# Reading a Nanobody Interface, One Swap at a Time

The target is a ChrR-like cupin domain-containing protein from Bacteria.

Target sequence, numbered sequentially: MAREPQGGTVMTEISINSADLPWERAENYPDGTMRKTLRKDSSGNPLTMLLKLPPGFAMDEHSHVVTEHHYLLEGEYEVKGEIFRAGQYHLISQHTDHGPFRSANGALLLVIWES

Starting nanobody, the binder, numbered sequentially: QVQLVESGGGLVQPGGSLRLSCAASGSISRDRVMGWYRQAPGKQRELVAHITYDGRTYYADSVKGRFTISRDNAKNTVYLQMNSLKPEDTAVYYCNEERGLGGPGFIIWKDGDDSWGQGTQVTVSS

Structure prediction before any mutation:
């Protein structure tokens, strides 16, 4: 069954293969952290991205101004002594402290922010 | 601890404009993000806009294209230019500063010691 054409007002579908995007430095994250931005707001801020944590990643406890979703795609990370593996989902409400985070061997996450 | 004082609120008709100001009592450190939040009766306080020390901005979807945050470092002042105002913009608007970094999700560090102003009322009504 063929897909319906998109409507005439706003974009109704975003379709991107991340393999076609370059890795960029993830500014404001620990050194060596890389990202691929899949969706942006009108001001160019990322709303959906892949976040690649380097081996030895460490980030202090913090919160975000907006609600954040994490989905762990590859690798592992540790929070407060608990190790999480691929498949782990976290929802972190705005202004909710989380972390500190460590990833000895690196990880790949899907990160989504709500507005 | 920096003190923040908002001004510029008032009553305006739909489609009108207002410019809010937030004067800080001293210089804002490079690791501080300045922001405008608003709270309507019966609702949670919500982020409207943020600006980093180096001028990177973030806007809530509900205000994009209508509101502009800016800063004047010489005057220790942050502004919110509010155009094309709608009744749903009616709220108390608060200025704040938080220890954090711009970029995706705007990181706010746990030990930040936020400062908040007292708020200024914006009412959009015909």
């Amino acid at each position: 069954m063929a897909r319906e054409p998109q409507g005439g007002t706003v974009m109704t579908e975003i379709s991107i293969n991340s393999a076609d995007l370059p890795w960029e430095r993830a500014e404001n994250y620990p050194d060596g952290t890389m990202r691929k931005t899949l969706r942006k707001d009108s001001s160019g801020n990322p709303l959906t991205m892949l976040l690649k944590l380097p081996p030895g990643f460490a980030m202090d406890e913090h919160s975000h101004v907006v609600t954040e979703h994490h989905y762990l795609l590859e690798g592992e990370y540790e929070v407060k002594g608990e190790i999480f593996r691929a498949g782990q989902y976290h929802l972190i409400s705005q202004h909710t402290d989380h972390g500190p985070f460590r990833s000895a061997n690196g990880a790949l996450l899907l990160v989504i922010w709500e507005s | 601890q920096v003190q923040l004082v908002e001004s510029g609120g008032g009553l305006v008709q739909p489609g009108g404009s207002l410019r809010l100001s937030c004067a800080a009592s001293g210089s804002i450190s490079r690791d501080r993000v300045m922001g405008w939040y608003r709270q309507a009766p019966g609702k949670q306080r919500e982020l409207v806009a943020h600006i980093t020390y180096d001028g990177r901005t973030y806007y809530a979807d509900s205000v994009k294209g209508r509101f502009t945050i800016s800063r004047d470092n010489a005057k220790n002042t942050v502004y919110l230019q509010m155009n094309s105002l709608k009744p749903e913009d009616t709220a108390v608007y608060y200025c704040n500063e938080e220890r954090g970094l711009g970029g995706p999700g705007f990181i706010i560090w746990k030990d930040g010691d936020d400062s908040w102003g007292q708020g200024t009322q914006v009412t959009v009504s015909s």

Every structure here is modelled, and every verdict on binding is a prediction resting on that modelled interface, not a measurement.

## The CDR3 loop and the edge of CDR2

Problem: Trial 1 makes four swaps in the binder's CDR3: L101H, G102N, G103S and F106Q. Does this more polar loop suit the target better than the starting design, our first reference?

Solution: The set is predicted to destabilize the complex severely, so the reference stands. Before, Leu101 rests against target Asn28, Gly102 makes a backbone hydrogen bond to Asn28, Gly103 just grazes it, and Phe106 covers target Val65. None of the replacements is placed reliably. Trading the aromatic Phe106 for polar glutamine probably costs hydrophobic contact, though the four effects cannot be separated.

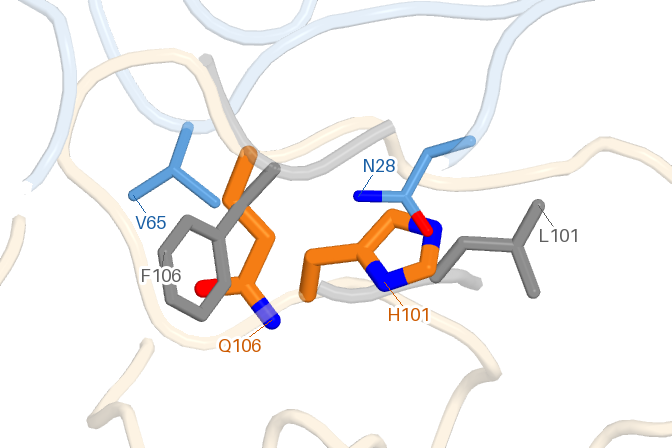
Close-up of F106Q and L101H near target Asn28 and Val65, with old side chains gray, new ones orange and target residues blue. Here and below, any dashes link polar atoms that lie close in one sampled model; a bond that most other predictions lack is treated as absent in the text.

Problem: Trial 2 combines T57Y in CDR2 with L101Q, G105I and W109F in CDR3. What happens when two positions gain bulk and an aromatic residue shrinks?

Solution: The combination underperforms the reference in silico and is dropped. In the reference, Thr57 makes a backbone hydrogen bond to target Asn45, Leu101 rests against Asn28, and Gly105 bonds through its backbone to His64 and Val65. Trp109 covers Met59, Asp60 and His62. The model finds no dependable position for any new side chain. Isoleucine's bulk at 105 may disturb a close backbone contact, but no swap can be blamed alone.

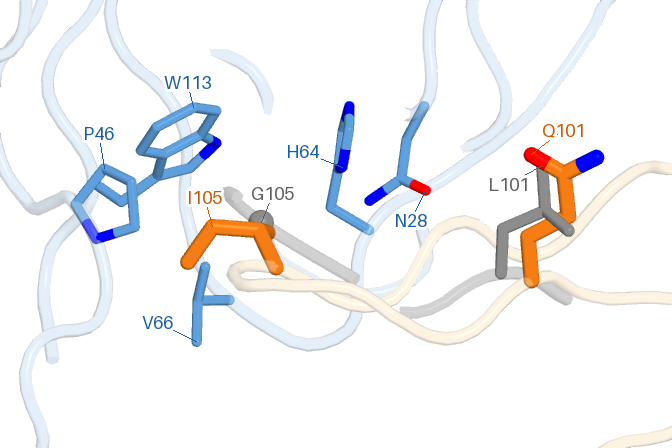
Close-up of G105I and L101Q near target Asn28, Pro46, His64, Val66 and Trp113.

Problem: Trial 3 changes one CDR3 residue, W109Q. Can a smaller, polar side chain do tryptophan's job?

Solution: It is expected to reduce affinity, and the reference keeps Trp109. That tryptophan lies against target Met59, Asp60 and His62, whereas Gln109 has no reliable placement. The likely reason is the loss of a broad aromatic surface. Because this swap is made alone, the predicted loss belongs to it.

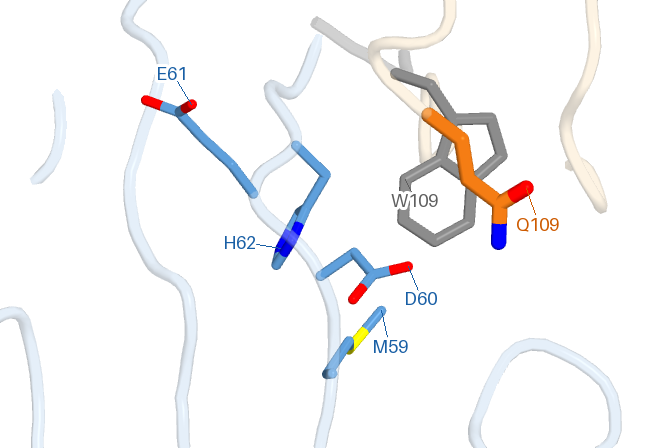
Close-up of W109Q near target Met59, Asp60, Glu61 and His62.

Problem: Trial 4 pairs T57N in CDR2 with E98L at the start of CDR3. Does the pair shift the balance?

Solution: Predicted affinity is essentially unchanged, and neither swap is carried forward. Thr57's backbone hydrogen bond to target Asn45 gives way to light contact between Asn57 and target Ser43 and Asn45. Residue 98 has no steady target contact before or after. The contacts do not explain why losing that bond appears to cost so little.

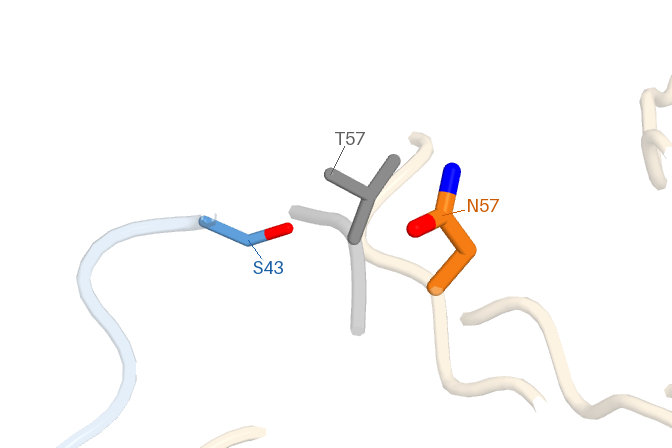
Close-up of T57N near target Ser43.

## The glycine facing Asn28

Problem: Trial 5 makes the single CDR3 swap G102H. Can this spot accept a large, polar ring?

Solution: The swap is predicted to destabilize the complex, so Gly102 stays in the reference. Its backbone hydrogen-bonds to target Asn28; the model cannot settle His102 there. Histidine's added size is a plausible cause.

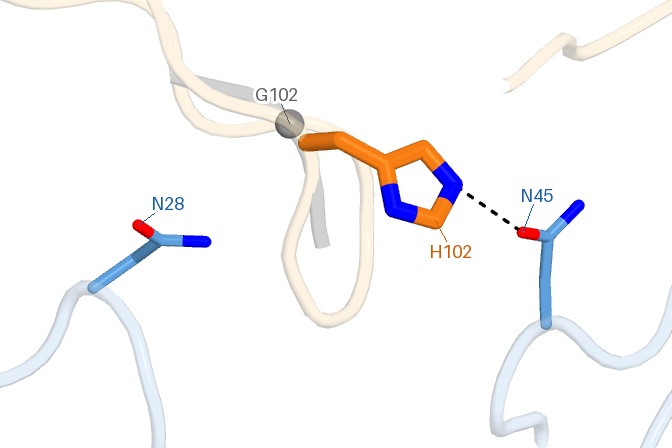
Close-up of G102H near target Asn28 and Asn45.

Problem: Trial 6 tests the same glycine with G102I. Does a greasy side chain fare differently from a polar one?

Solution: No: Ile102 also underperforms the reference in silico, and glycine is retained. The starting contact is the same backbone hydrogen bond to target Asn28, and the isoleucine again lacks a trustworthy position. Since polar and nonpolar replacements both do worse, size looks a likelier problem than polarity.

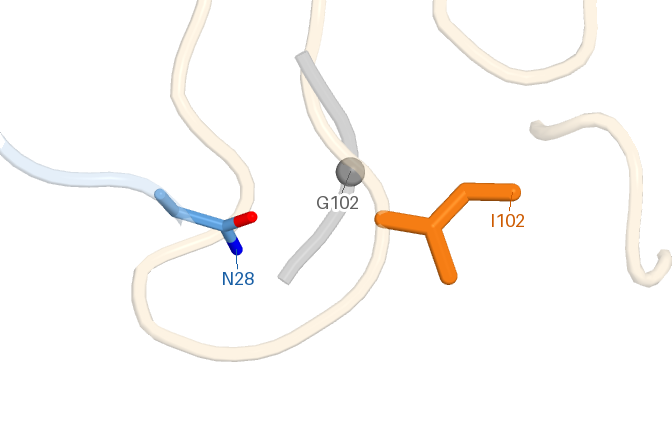
Close-up of G102I near target Asn28.

## All three loops

Problem: Trial 7 spreads four swaps over the binder: R32Y in CDR1, R56M in CDR2, and L101G and P104G in CDR3. Two arginines leave and two glycines arrive. What is the net effect?

Solution: The set is expected to enhance affinity, and all four swaps enter the new reference. Met56 now rests against target Asn45, where Arg56 had no steady contact. Gly101 only grazes Asn28, which Leu101 had covered, and Gly104 skims Pro46 and Trp113 after Pro104 had lain against both and Met49. Residue 32 touches nothing steadily in either design. With contacts both gained and lost, they do not explain the improvement, and no single swap earns the credit.

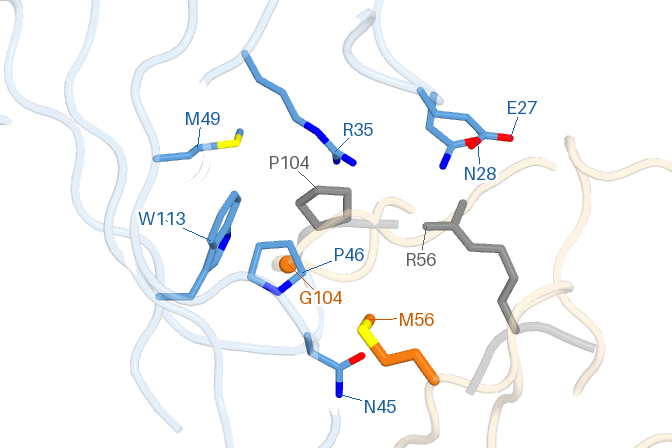
Close-up of P104G and R56M near target Glu27, Asn28, Arg35, Asn45, Pro46, Met49 and Trp113.

Problem: Trial 8 returns to CDR3 with W109A alone. How much does the tryptophan's side chain matter in the updated reference?

Solution: A great deal, by prediction: the swap is expected to reduce affinity sharply, and Trp109 remains. It still covers target Met59, Asp60 and His62, while the model is unsure of the alanine variant's placement. Alanine is simply too small to replace that aromatic surface, which probably accounts for the loss.

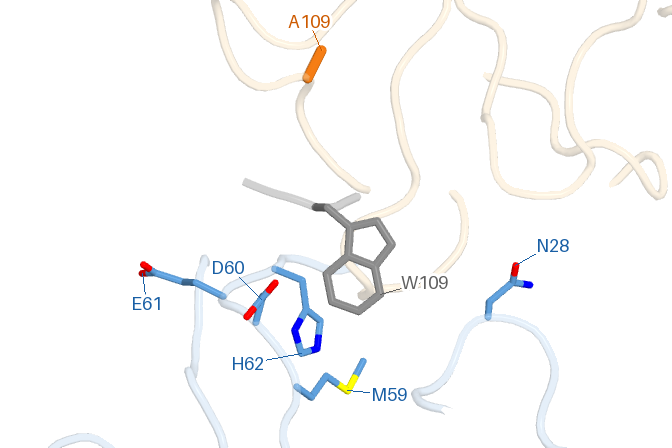
Close-up of W109A, laid onto the earlier design's pose, near target Asn28, Met59, Asp60, Glu61 and His62.

Problem: Trial 9 joins Y58D in CDR2 to G103N in CDR3. Can an acid replace an aromatic while a glycine gains a polar side chain?

Solution: The pair is predicted to destabilize the complex severely, and both swaps are discarded. Tyr58 had rested against target Val65; Gly103 had lightly touched Arg35, Pro46, Met49 and Trp113. Neither new residue settles reliably. A charged aspartate is a poor match for hydrophobic Val65, a probable contributor, but the share due to G103N stays unknown.

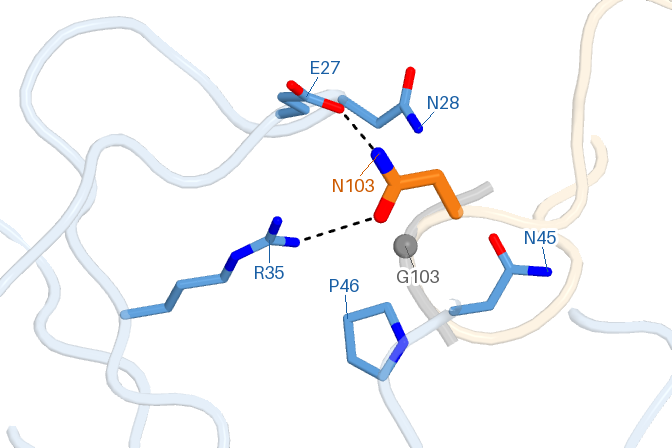
Close-up of G103N near target Glu27, Asn28, Arg35, Asn45 and Pro46.

## From CDR1 to the far end of CDR3

Problem: Trial 10 makes one CDR1 swap, M34R, away from the target. Can a residue that makes no steady contact still matter?

Solution: It outperforms the reference in silico, so Arg34 is carried forward. Neither Met34 nor Arg34 has a steady target contact. The gain belongs to this swap, but the contacts do not explain it; an indirect effect within the binder is possible, not shown.

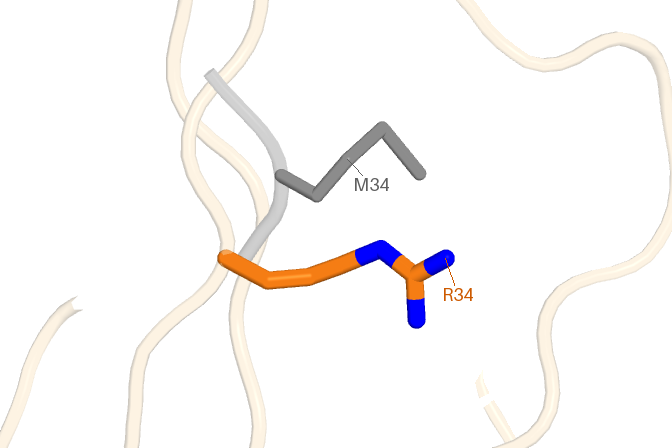
Close-up of M34R, with no target residue close enough to be drawn.

Problem: Trial 11 alters CDR3 at four places: G101L, F106Y, I108T and K110L. One swap restores the starting leucine, and another removes a positive charge. Where does this leave the complex?

Solution: It is expected to reduce affinity by a wide margin, and the reference is unchanged. Gly101 had grazed target Asn28, Phe106 had covered Asn45 and Val65, and Ile108 had shared a backbone hydrogen bond with Ser63. Lys110 had paired its charge with target Glu61. The new side chains have no dependable placement. Leucine cannot replace that salt bridge, a likely part of the loss, though the swaps remain entangled.

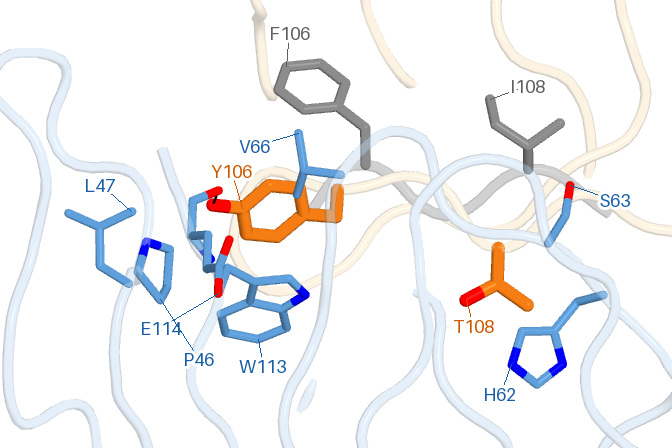
Close-up of F106Y and I108T near target Pro46, Leu47, His62, Ser63, Val66, Trp113 and Glu114.

Problem: Trial 12 isolates a CDR3 glycine with G105L. Is there room for a leucine?

Solution: The model suggests not: this swap is predicted to destabilize the complex strongly, and Gly105 is kept. Glycine and target Val65 share a backbone-to-backbone hydrogen bond, while Leu105 cannot be positioned with confidence. Added bulk probably interferes with that close approach.

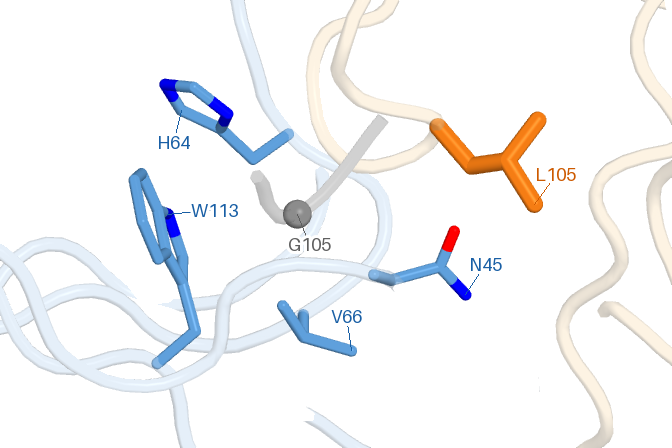
Close-up of G105L, laid onto the earlier design's pose, near target Asn45, His64, Val66 and Trp113.

Problem: Trial 13 reverses a charge at the start of CDR3 with E98R. Does the target notice?

Solution: Hardly, in silico: the variant performs on par with the reference, which keeps Glu98. Neither residue makes steady target contact, so a small effect is unsurprising. Elsewhere, binder Leu47 loses its contact with target His95, without a clear change in the prediction.

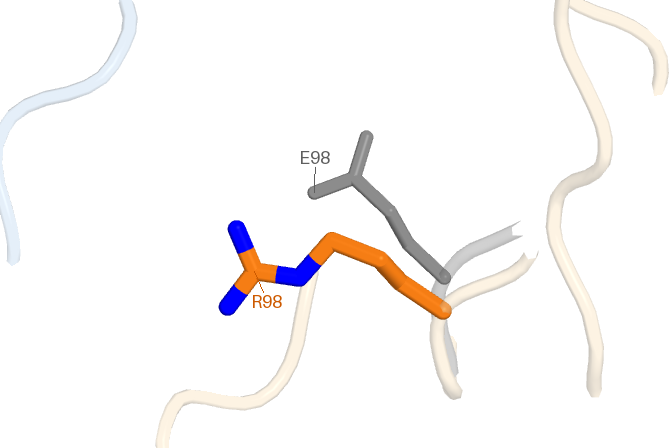
Close-up of E98R, with no target residue close enough to be drawn.

## CDR2 and CDR3 side by side

Problem: Trial 14 combines M56L in CDR2 with G102L, G104V and W109S in CDR3. Can two glycines take on greasy bulk while tryptophan becomes small and polar?

Solution: Together they are expected to reduce affinity markedly, and none is adopted. Met56 had rested against target Asn45, Gly102 and Gly104 had made backbone hydrogen bonds to Asn28 and His64, and Trp109 had covered Met59, Asp60 and His62. The replacements lack reliable positions. Losing the tryptophan's aromatic surface likely contributes, as the single swaps there suggest.

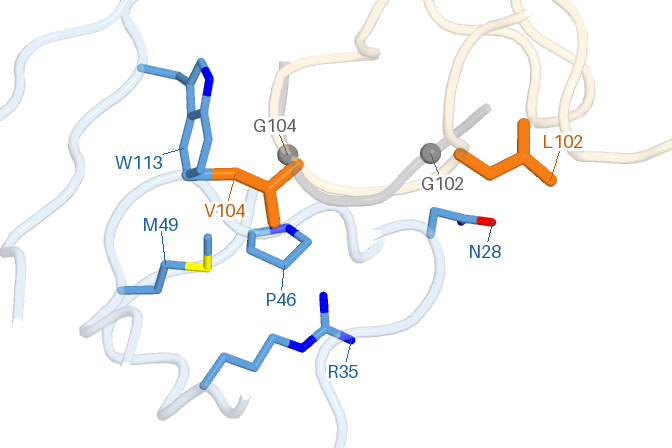
Close-up of G104V and G102L near target Asn28, Arg35, Pro46, Met49 and Trp113.

Problem: Trial 15 pairs M56L in CDR2 with G103D in CDR3. The second swap places an acid near target Arg35 and Glu27. Which neighbor matters more?

Solution: The pair underperforms by a large margin in silico, and the reference keeps Met56 and Gly103. Yet Asp103 gains a salt bridge with Arg35 and a side-chain hydrogen bond to the backbone of Glu27, where glycine had made only light contacts. Leu56 touches Asn45 less firmly than Met56 did, and binder Asp54 no longer sits close to the like-charged Glu27. These contacts do not explain so large a loss.

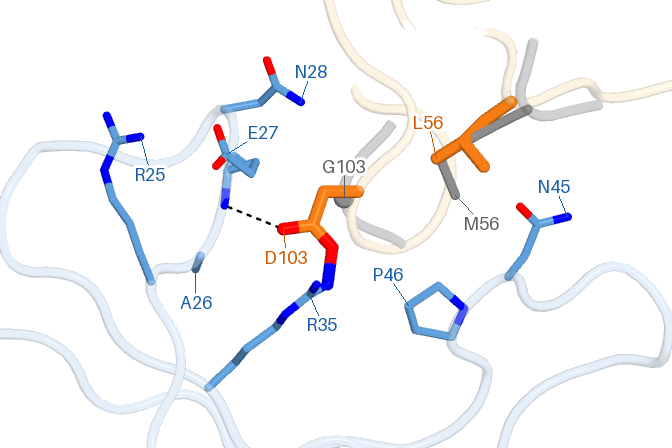
Close-up of G103D and M56L near target Arg25, Ala26, Glu27, Asn28, Arg35, Asn45 and Pro46.

Problem: Trial 16 trims two aromatics, Y58G in CDR2 and F106L in CDR3. Is a leaner surface enough?

Solution: The trimmed design is predicted to destabilize the complex severely, so both aromatics remain. Tyr58 had covered target Val65 and Val66, which Gly58 merely brushes. Leu106 keeps the backbone hydrogen bond with Val65 but loses Phe106's side-chain contact with Asn45 and Val65. New contacts from His50 to His95 and from Tyr59's backbone to Gln94 do not offset the predicted loss. Reduced hydrophobic cover is a reasonable explanation, shared between the swaps.

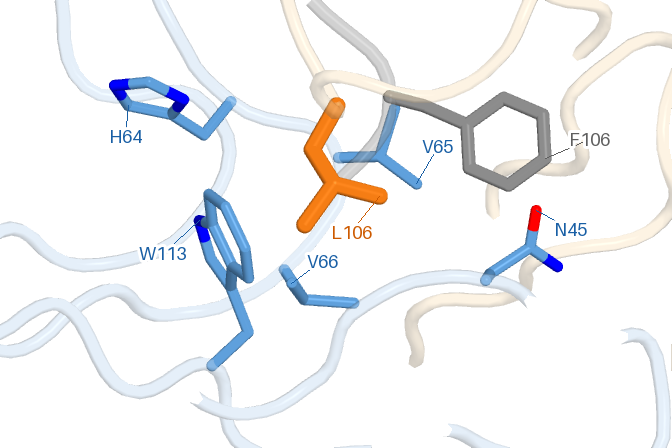
Close-up of F106L near target Asn45, His64, Val65, Val66 and Trp113.

Problem: Trial 17 brings G101P and I107R into CDR3. Can the loop accept a rigid residue and a positive charge?

Solution: The two swaps are expected to reduce affinity greatly, and the reference retains Gly101 and Ile107. Gly101 had skimmed target Asn28; Ile107 had rested against Asn28, Tyr29 and His62. Neither replacement is modelled with confidence. Arginine's charge and size may suit isoleucine's place poorly, but proline's part cannot be ruled out.

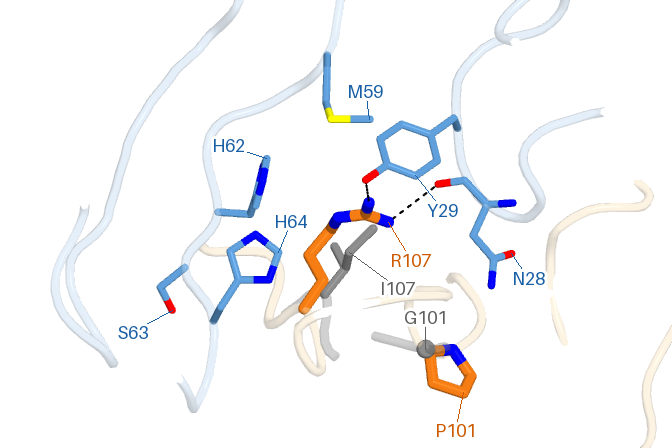
Close-up of I107R and G101P near target Asn28, Tyr29, Met59, His62, Ser63 and His64.

Problem: Trial 18 joins D54E in CDR2 to G101N in CDR3. One swap preserves a negative charge; the other gives a glycine a polar side chain. How does the pair compare?

Solution: It outperforms the reference in silico, and both swaps are carried forward. Asp54 had sat near like-charged target Glu27, while Glu54 has no steady contact. Asn101 now rests against Asn28, which Gly101 had only grazed, a plausible polar match. Gly104 gains backbone hydrogen bonds to Tyr29 and Trp113, and Ile107 trades Asn28 for Met59. The swaps' separate contributions are unresolved.

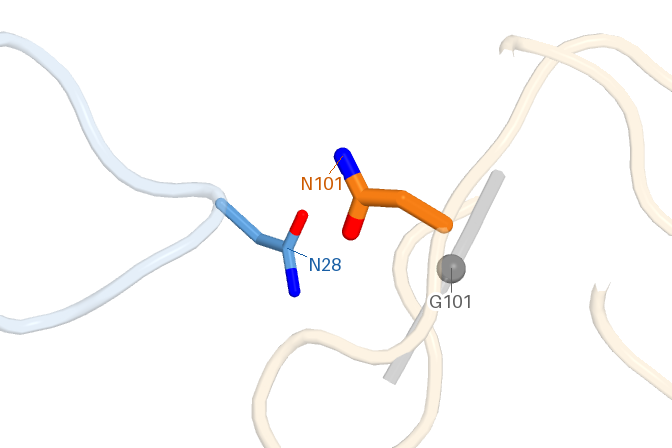
Close-up of G101N near target Asn28.

## The final design and its lessons

The design from trial 18 is the overall best, predicted to be far better than the start. It carries R32Y, M34R, D54E, R56M, L101N and P104G.

Final nanobody: QVQLVESGGGLVQPGGSLRLSCAASGSISRDYVRGWYRQAPGKQRELVAHITYEGMTYYADSVKGRFTISRDNAKNTVYLQMNSLKPEDTAVYYCNEERGNGGGGFIIWKDGDDSWGQGTQVTVSS

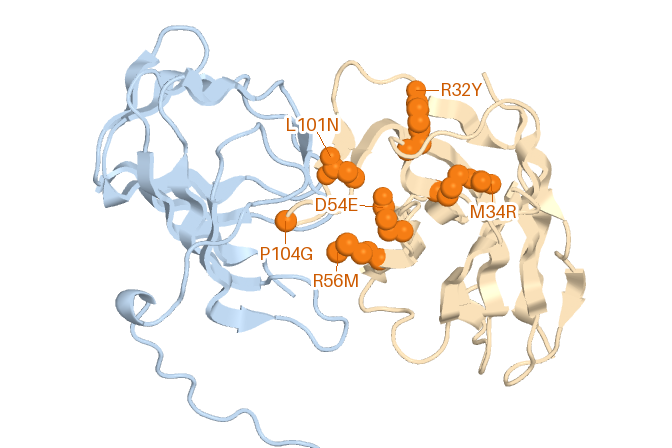
The whole final complex, with the target pale blue, the binder pale orange and side chains that differ from the start shown as orange spheres.

The predictions favor a binder whose CDR3 carries most of the interface. Trp109 is the clearest side-chain requirement: glutamine and alanine each do worse alone, so a broad aromatic surface over target Met59, Asp60 and His62 looks valuable. Tyr58 and Phe106 appear to serve the valine patch at 65 and 66, where aromatic cover seems preferable to small or charged replacements, though those tests mix swaps. Ile107 and Lys110 likewise look worth keeping, for hydrophobic contact and for charge pairing with Glu61, but neither is tested alone.

Glycine is favored at 102 and 105, where single swaps to larger residues do worse. At 104, glycine appears in an improved combination and valine in a failed one, so the preference is tentative. At 101, asparagine is the final choice, with its own effect unproven. Position 98 tolerates change, while M34R shows that a predicted gain need not involve touching the target. Above all, the predictions advise against bulk at the close-contact glycines and against giving up Trp109's aromatic surface, even when a swap seems to offer new contacts.